User: What chemical problem does this site on the thiamine-binding protein domain-containing protein from Actinomycetota pose for a minibinder?

Target: MVGTMVLSAPQPKVRELCVLLRFLLKHKAGTMLHVEFTIEPFIEGSPGAHVTVAVAAVERFGLKVEFGPFGSSFSVTKEQLPEVIAELMRAAYGNGATYVSVDVGIE

Starting binder: PSYRERMLKLYKLAMNFMKEVAEKNGVSEDSELVLKYRKEVADLFKKNIKEGVDVNETYLQTRDIIKEFRREIRRLKRQ

Advisor: The binder must cover hydrophobic loop residues, the target's Phe42, Pro69 and Phe70, while accommodating its acidic Glu36, Glu40 and Glu44. All structures here are modelled, and binding effects are predicted from them rather than measured. Each round alters the template, the best binder so far.

User: What about leucine 13 to phenylalanine with asparagine 56 to tyrosine?

Advisor: Leu13 rests on target Pro69 and Phe70; Asn56 grazes target Phe42 and Glu44. The pair is predicted to be strongly deleterious. No reliable pose emerges, so crowding is only a guess.

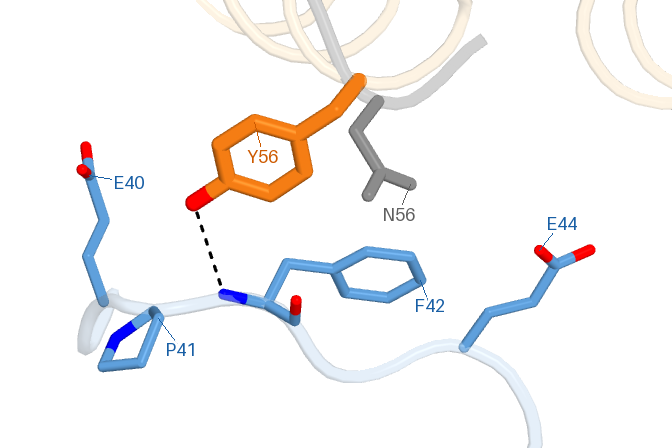
Asparagine 56 to tyrosine near target Phe42 and Glu44, with the old side chain gray, the new orange and the target blue. In every panel, a dashed line is a polar contact in that particular model; the text follows the consensus of the predictions, so the two can differ.

User: Isoleucine 66 and lysine 67, both to methionine?

Advisor: Ile66 contacts target Phe70, and Lys67 skims target Ser101 and Asp103. The prediction is deleterious. Met66 keeps Phe70 and Met67 meets target Thr38, but losing a positive charge near Asp103 may hurt.

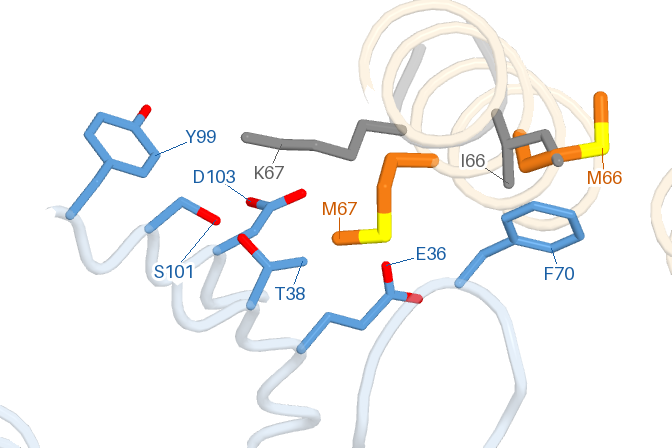
Isoleucine 66 and lysine 67 to methionine, near target Thr38, Phe70 and Asp103.

User: Phenylalanine 17 to valine, plus arginine 63 to tyrosine?

Advisor: Phe17 covers target Pro69 and Phe70; Arg63 touches target Thr38 and salt-bridges Glu40. This is predicted to be deleterious. Tyr63 hydrogen-bonds to Thr38 and reaches Phe70, while Val17 keeps both partners but probably covers them less fully.

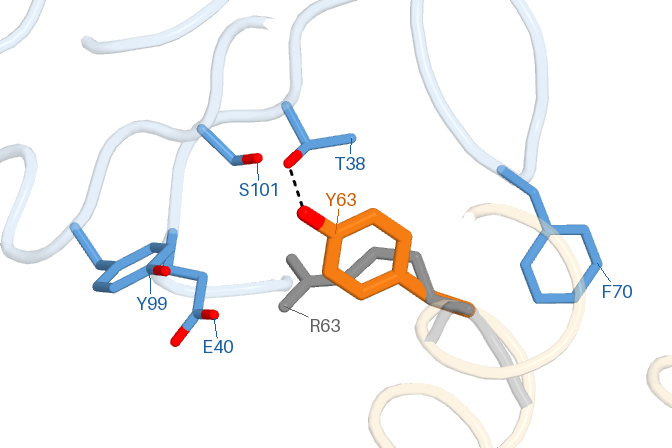
Arginine 63 to tyrosine, near target Thr38, Glu40 and Phe70.

User: How about arginine 63 to aspartate and arginine 74 to phenylalanine?

Advisor: These arginines pair with target Glu40 and Glu36, respectively. Replacing them this way is predicted to be severely deleterious. The binder cannot be placed confidently, perhaps because the acidic strand repels aspartate.

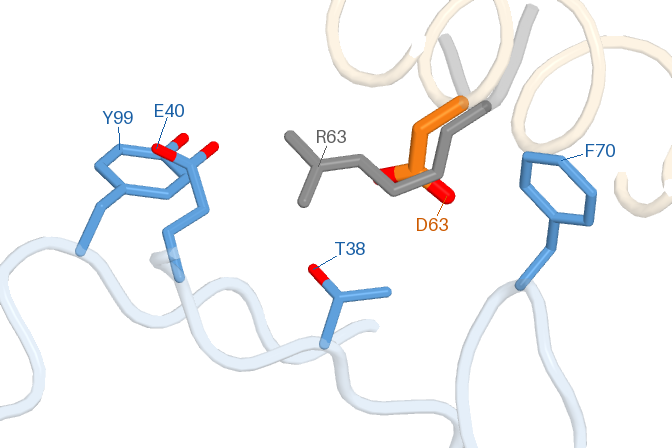
Arginine 63 to aspartate, near target Thr38 and Glu40.

User: Leucine 13 to valine with tyrosine 59 to glutamine?

Advisor: Leu13 contacts target Pro69 and Phe70. Tyr59 lies against target Phe42 and Phe70 and hydrogen-bonds to Pro69's backbone. A strongly deleterious effect is predicted. Gln59 preserves those contacts and binder Leu60 gains Phe42, but Val13 loses Phe70. Thinner hydrophobic cover may be responsible.

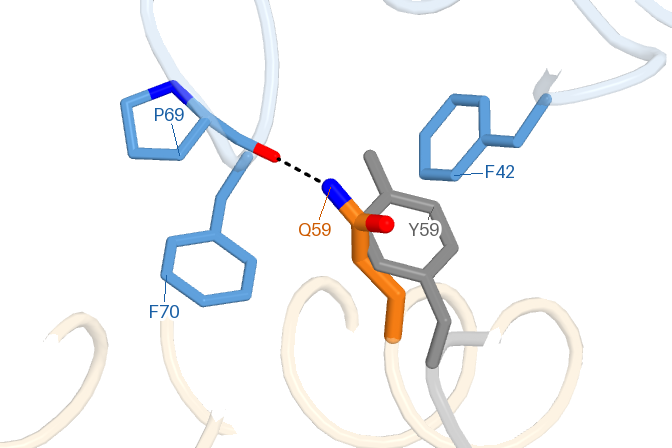
Tyrosine 59 to glutamine, near target Phe42, Pro69 and Phe70.

User: Asparagine 56 to glutamine and leucine 60 to alanine?

Advisor: Asn56 only brushes target Phe42 and Glu44, as Leu60 does target Glu40. The substitutions are predicted to be beneficial, and both enter the template. Gln56 hydrogen-bonds to Phe42's backbone, plausibly thanks to its extra methylene. Ala60 has no lasting contact, and binder Phe17 gains target Gly68.

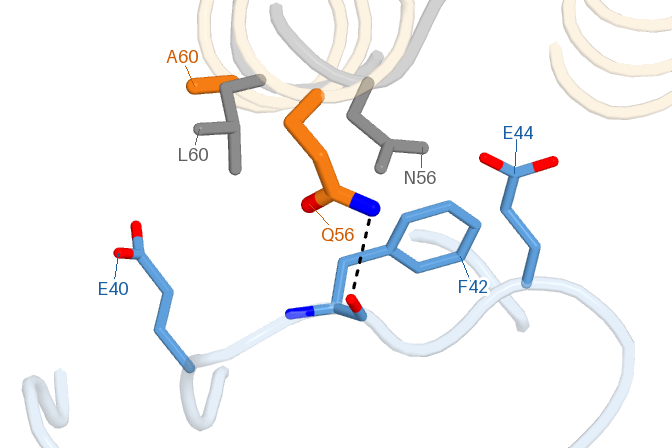
Asparagine 56 to glutamine and leucine 60 to alanine, near target Glu40, Phe42 and Glu44.

User: What of phenylalanine 17 to leucine with glutamine 56 to asparagine?

Advisor: Phe17 spans target Gly68, Pro69 and Phe70, while Gln56 bonds to target Phe42. This round is predicted to be highly deleterious. Leu17 retains only Phe70, and Asn56 touches Phe42 without the bond, suggesting both are too short. Binder Lys24 also loses a salt bridge to target Glu66.

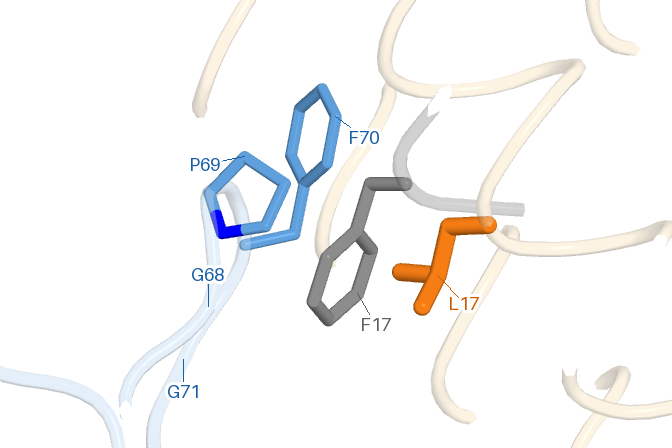
Phenylalanine 17 to leucine, near target Gly68, Pro69 and Phe70.

User: Tyrosine 59 to histidine, alongside arginine 63 to valine?

Advisor: Tyr59 engages target Phe42, Phe70 and the Pro69 backbone; Arg63 meets target Thr38 and Glu40. The combination is predicted to be beneficial and becomes the template. His59 keeps tyrosine's contacts, hydrogen bond included. Val63 gives up the salt bridge and sits against Thr38 and Phe70, so nonpolar packing may outweigh charge here. Binder Leu13 gains Phe70, and binder Val55 gains target Glu44.

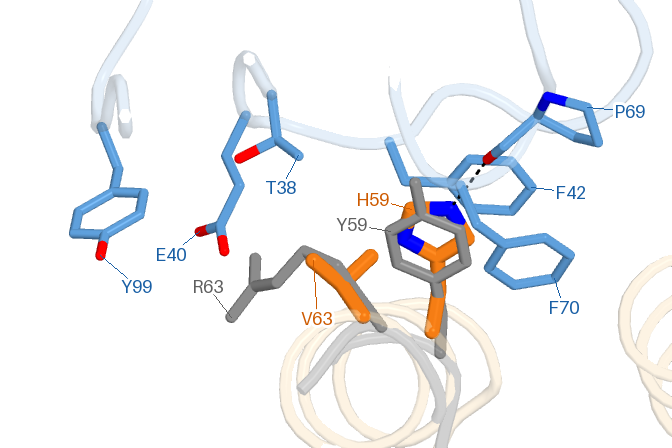
Tyrosine 59 to histidine and arginine 63 to valine, near target Thr38, Phe42 and Phe70.

User: Lysine 24 to arginine and arginine 74 to asparagine?

Advisor: Lys24 salt-bridges target Glu66; Arg74 lightly touches target His34 and Glu36. The predicted effect is deleterious. Neither replacement holds a contact, which suggests weaker charge pairing.

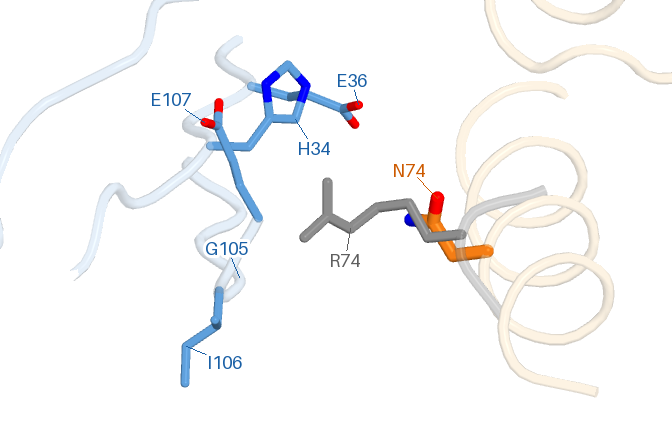
Arginine 74 to asparagine, near target His34 and Glu36.

User: Phenylalanine 17 to asparagine with glutamine 56 to phenylalanine?

Advisor: Phe17 lies across target Gly68 through Phe70, and Gln56 bonds to target Phe42's backbone. These substitutions are predicted to be deleterious. Asn17 keeps only Phe70. Phe56 contacts target Phe42, Ile43 and Glu44, but that and gains elsewhere apparently cannot offset the lost cover and hydrogen bond.

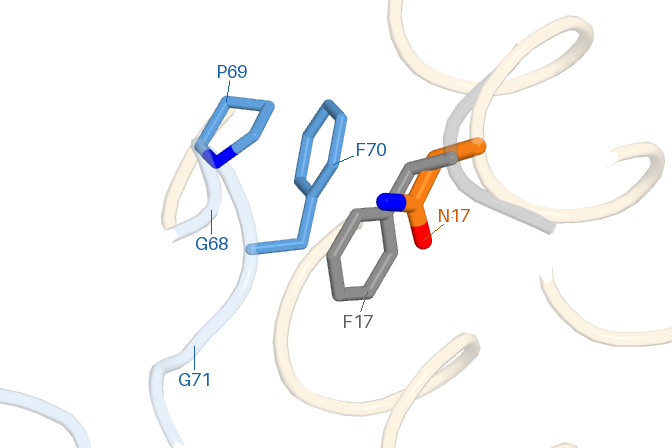
Phenylalanine 17 to asparagine, near target Gly68, Pro69 and Phe70.

User: And lysine 24 to leucine with arginine 74 to isoleucine?

Advisor: Lys24 pairs with target Glu66, while Arg74 grazes target His34 and Glu36. The change is predicted to be strongly deleterious, leaving no dependable pose. Removing two positive charges plausibly reduces attraction to this acidic surface.

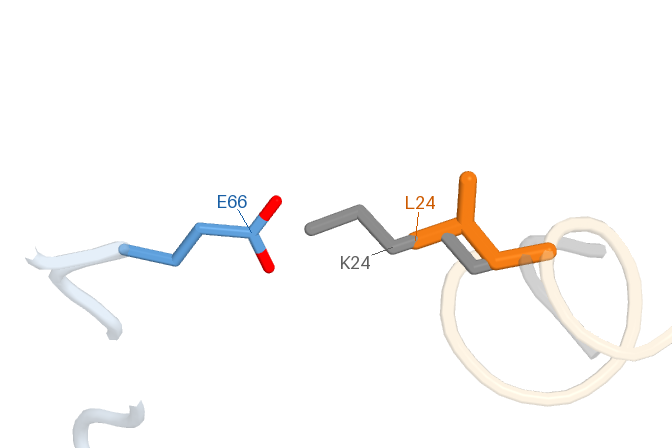
Lysine 24 to leucine near target Glu66, overlaid on the template's pose.

User: Valine 55 to methionine and isoleucine 66 to phenylalanine?

Advisor: Val55 leans on target Glu44, Ile66 on target Phe70. Enlarging both is predicted to be deleterious. Their partners stay the same, so the contacts offer no explanation.

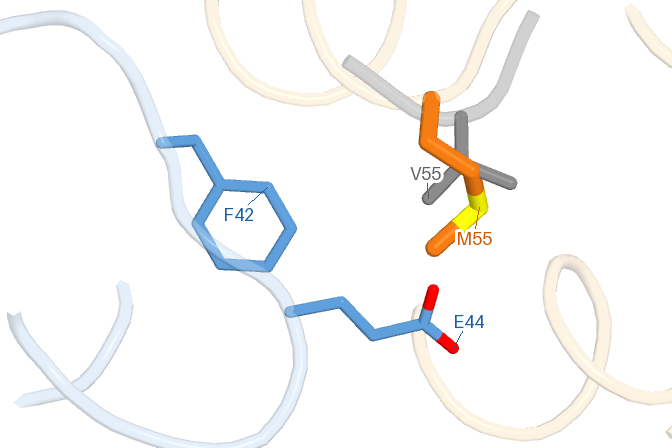
Valine 55 to methionine, near target Phe42 and Glu44.

User: Valine 55 to lysine, plus arginine 74 to leucine?

Advisor: Val55 touches target Glu44; Arg74 skims target His34 and Glu36. The prediction is markedly deleterious. Lys55 meets Glu44 without a salt bridge, Leu74 holds nothing, and binder Leu10 loses target Phe42. The new charge seemingly cannot replace the old.

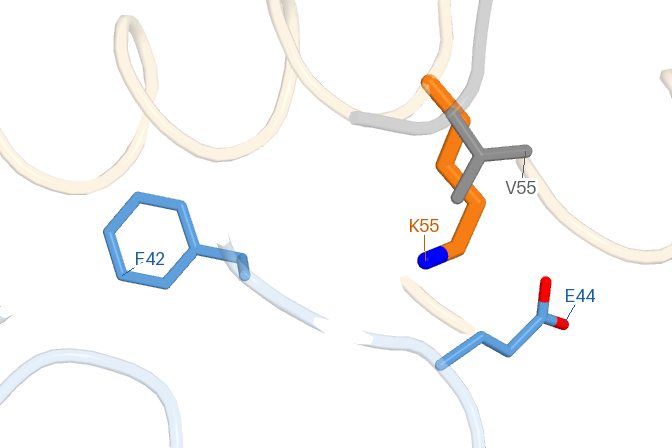
Valine 55 to lysine, near target Phe42 and Glu44.

User: Glutamate 72 to glutamine with arginine 78 to alanine?

Advisor: Glu72 has no persistent target contact, and Arg78 just reaches target Ile106. This is predicted to be neutral, so the template stands. Neither new residue engages the target; both positions seem peripheral.

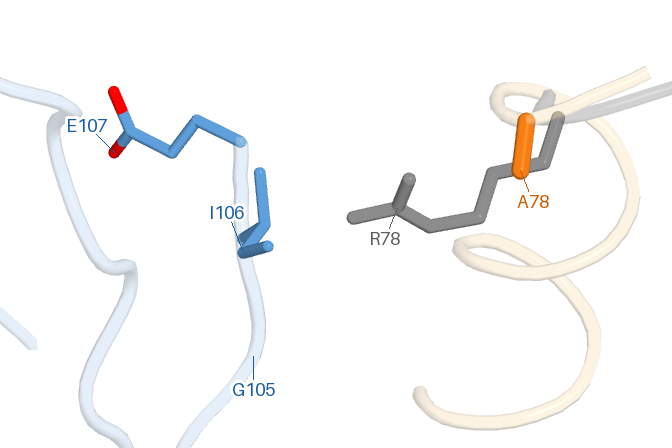
Arginine 78 to alanine, near target Ile106.

User: What about histidine 59 to arginine and alanine 60 to lysine?

Advisor: His59 contacts target Phe42, Phe70 and the Pro69 backbone; Ala60 brushes target Glu40. The pair is predicted to be severely deleterious. Lys60 salt-bridges Glu40 and Arg59 keeps the backbone bond, but Arg59 loses Phe70 and binder Leu10 loses Phe42. The lost packing probably matters more.

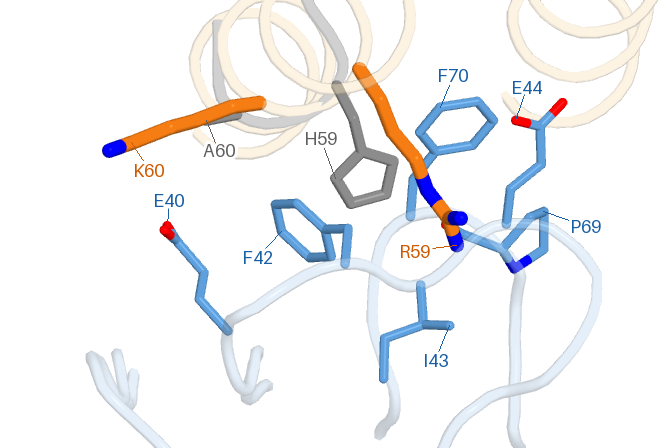
Histidine 59 to arginine and alanine 60 to lysine, near target Glu40, Phe42 and Phe70.

User: Phenylalanine 17 to isoleucine with isoleucine 66 to threonine?

Advisor: Both original residues touch target Phe70, and Phe17 also covers target Gly68 and Pro69. A strongly deleterious result is predicted. The pose is uncertain, possibly because smaller side chains erode the pocket around Phe70.

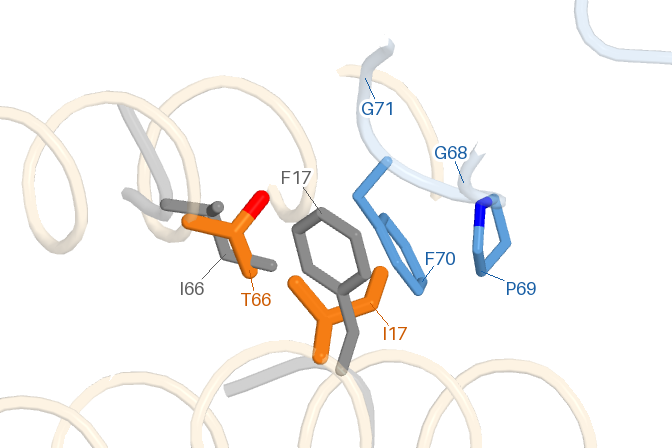
Phenylalanine 17 to isoleucine and isoleucine 66 to threonine near target Pro69 and Phe70, overlaid on the template's pose.

User: Leucine 35 to valine and phenylalanine 69 to tryptophan?

Advisor: Neither binder residue steadily touches the target. Together the substitutions are predicted to be beneficial, and the template takes both. Val35 and Trp69 also lack target contacts, leaving the gain unexplained, though altered packing within the binder is conceivable.

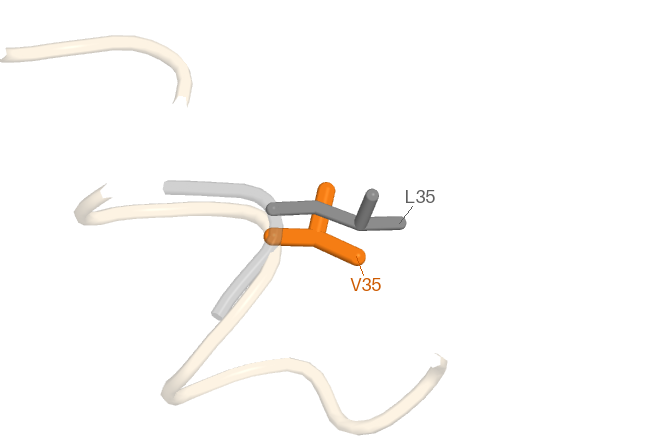
Leucine 35 to valine, with no target residue close enough to show.

User: Which design is best overall, and what does this target want?

Advisor: The best carries Val35, Gln56, His59, Ala60, Val63 and Trp69, and is predicted to be far better than the start.

Final binder: PSYRERMLKLYKLAMNFMKEVAEKNGVSEDSELVVKYRKEVADLFKKNIKEGVDVQETHAQTVDIIKEWRREIRRLKRQ

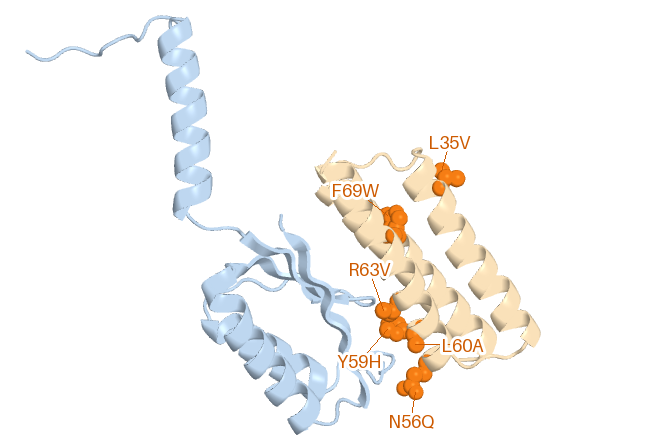
The final complex, with the target pale blue, the binder pale orange and substituted side chains as orange spheres.

Because substitutions come in pairs, individual roles remain inferences. The predictions favor enclosing target Phe70 with binder Leu10, Leu13, Ala14, Phe17, Thr62, Val63 and Ile66. They also favor a hydrogen-bonding ring at binder position 59 for target Pro69's backbone, and glutamine at 56 for target Phe42's.

Around that patch, they favor positive charge: in the final model, binder Arg6 pairs with target Glu44, binder Arg70 and Arg74 with target Glu36, and binder Arg71 with target Asp103. On the binder, they argue against shrinking Phe17, enlarging Val55, replacing Lys24, Ile66 or Arg74, or gaining a salt bridge at the expense of packing against the target's phenylalanines.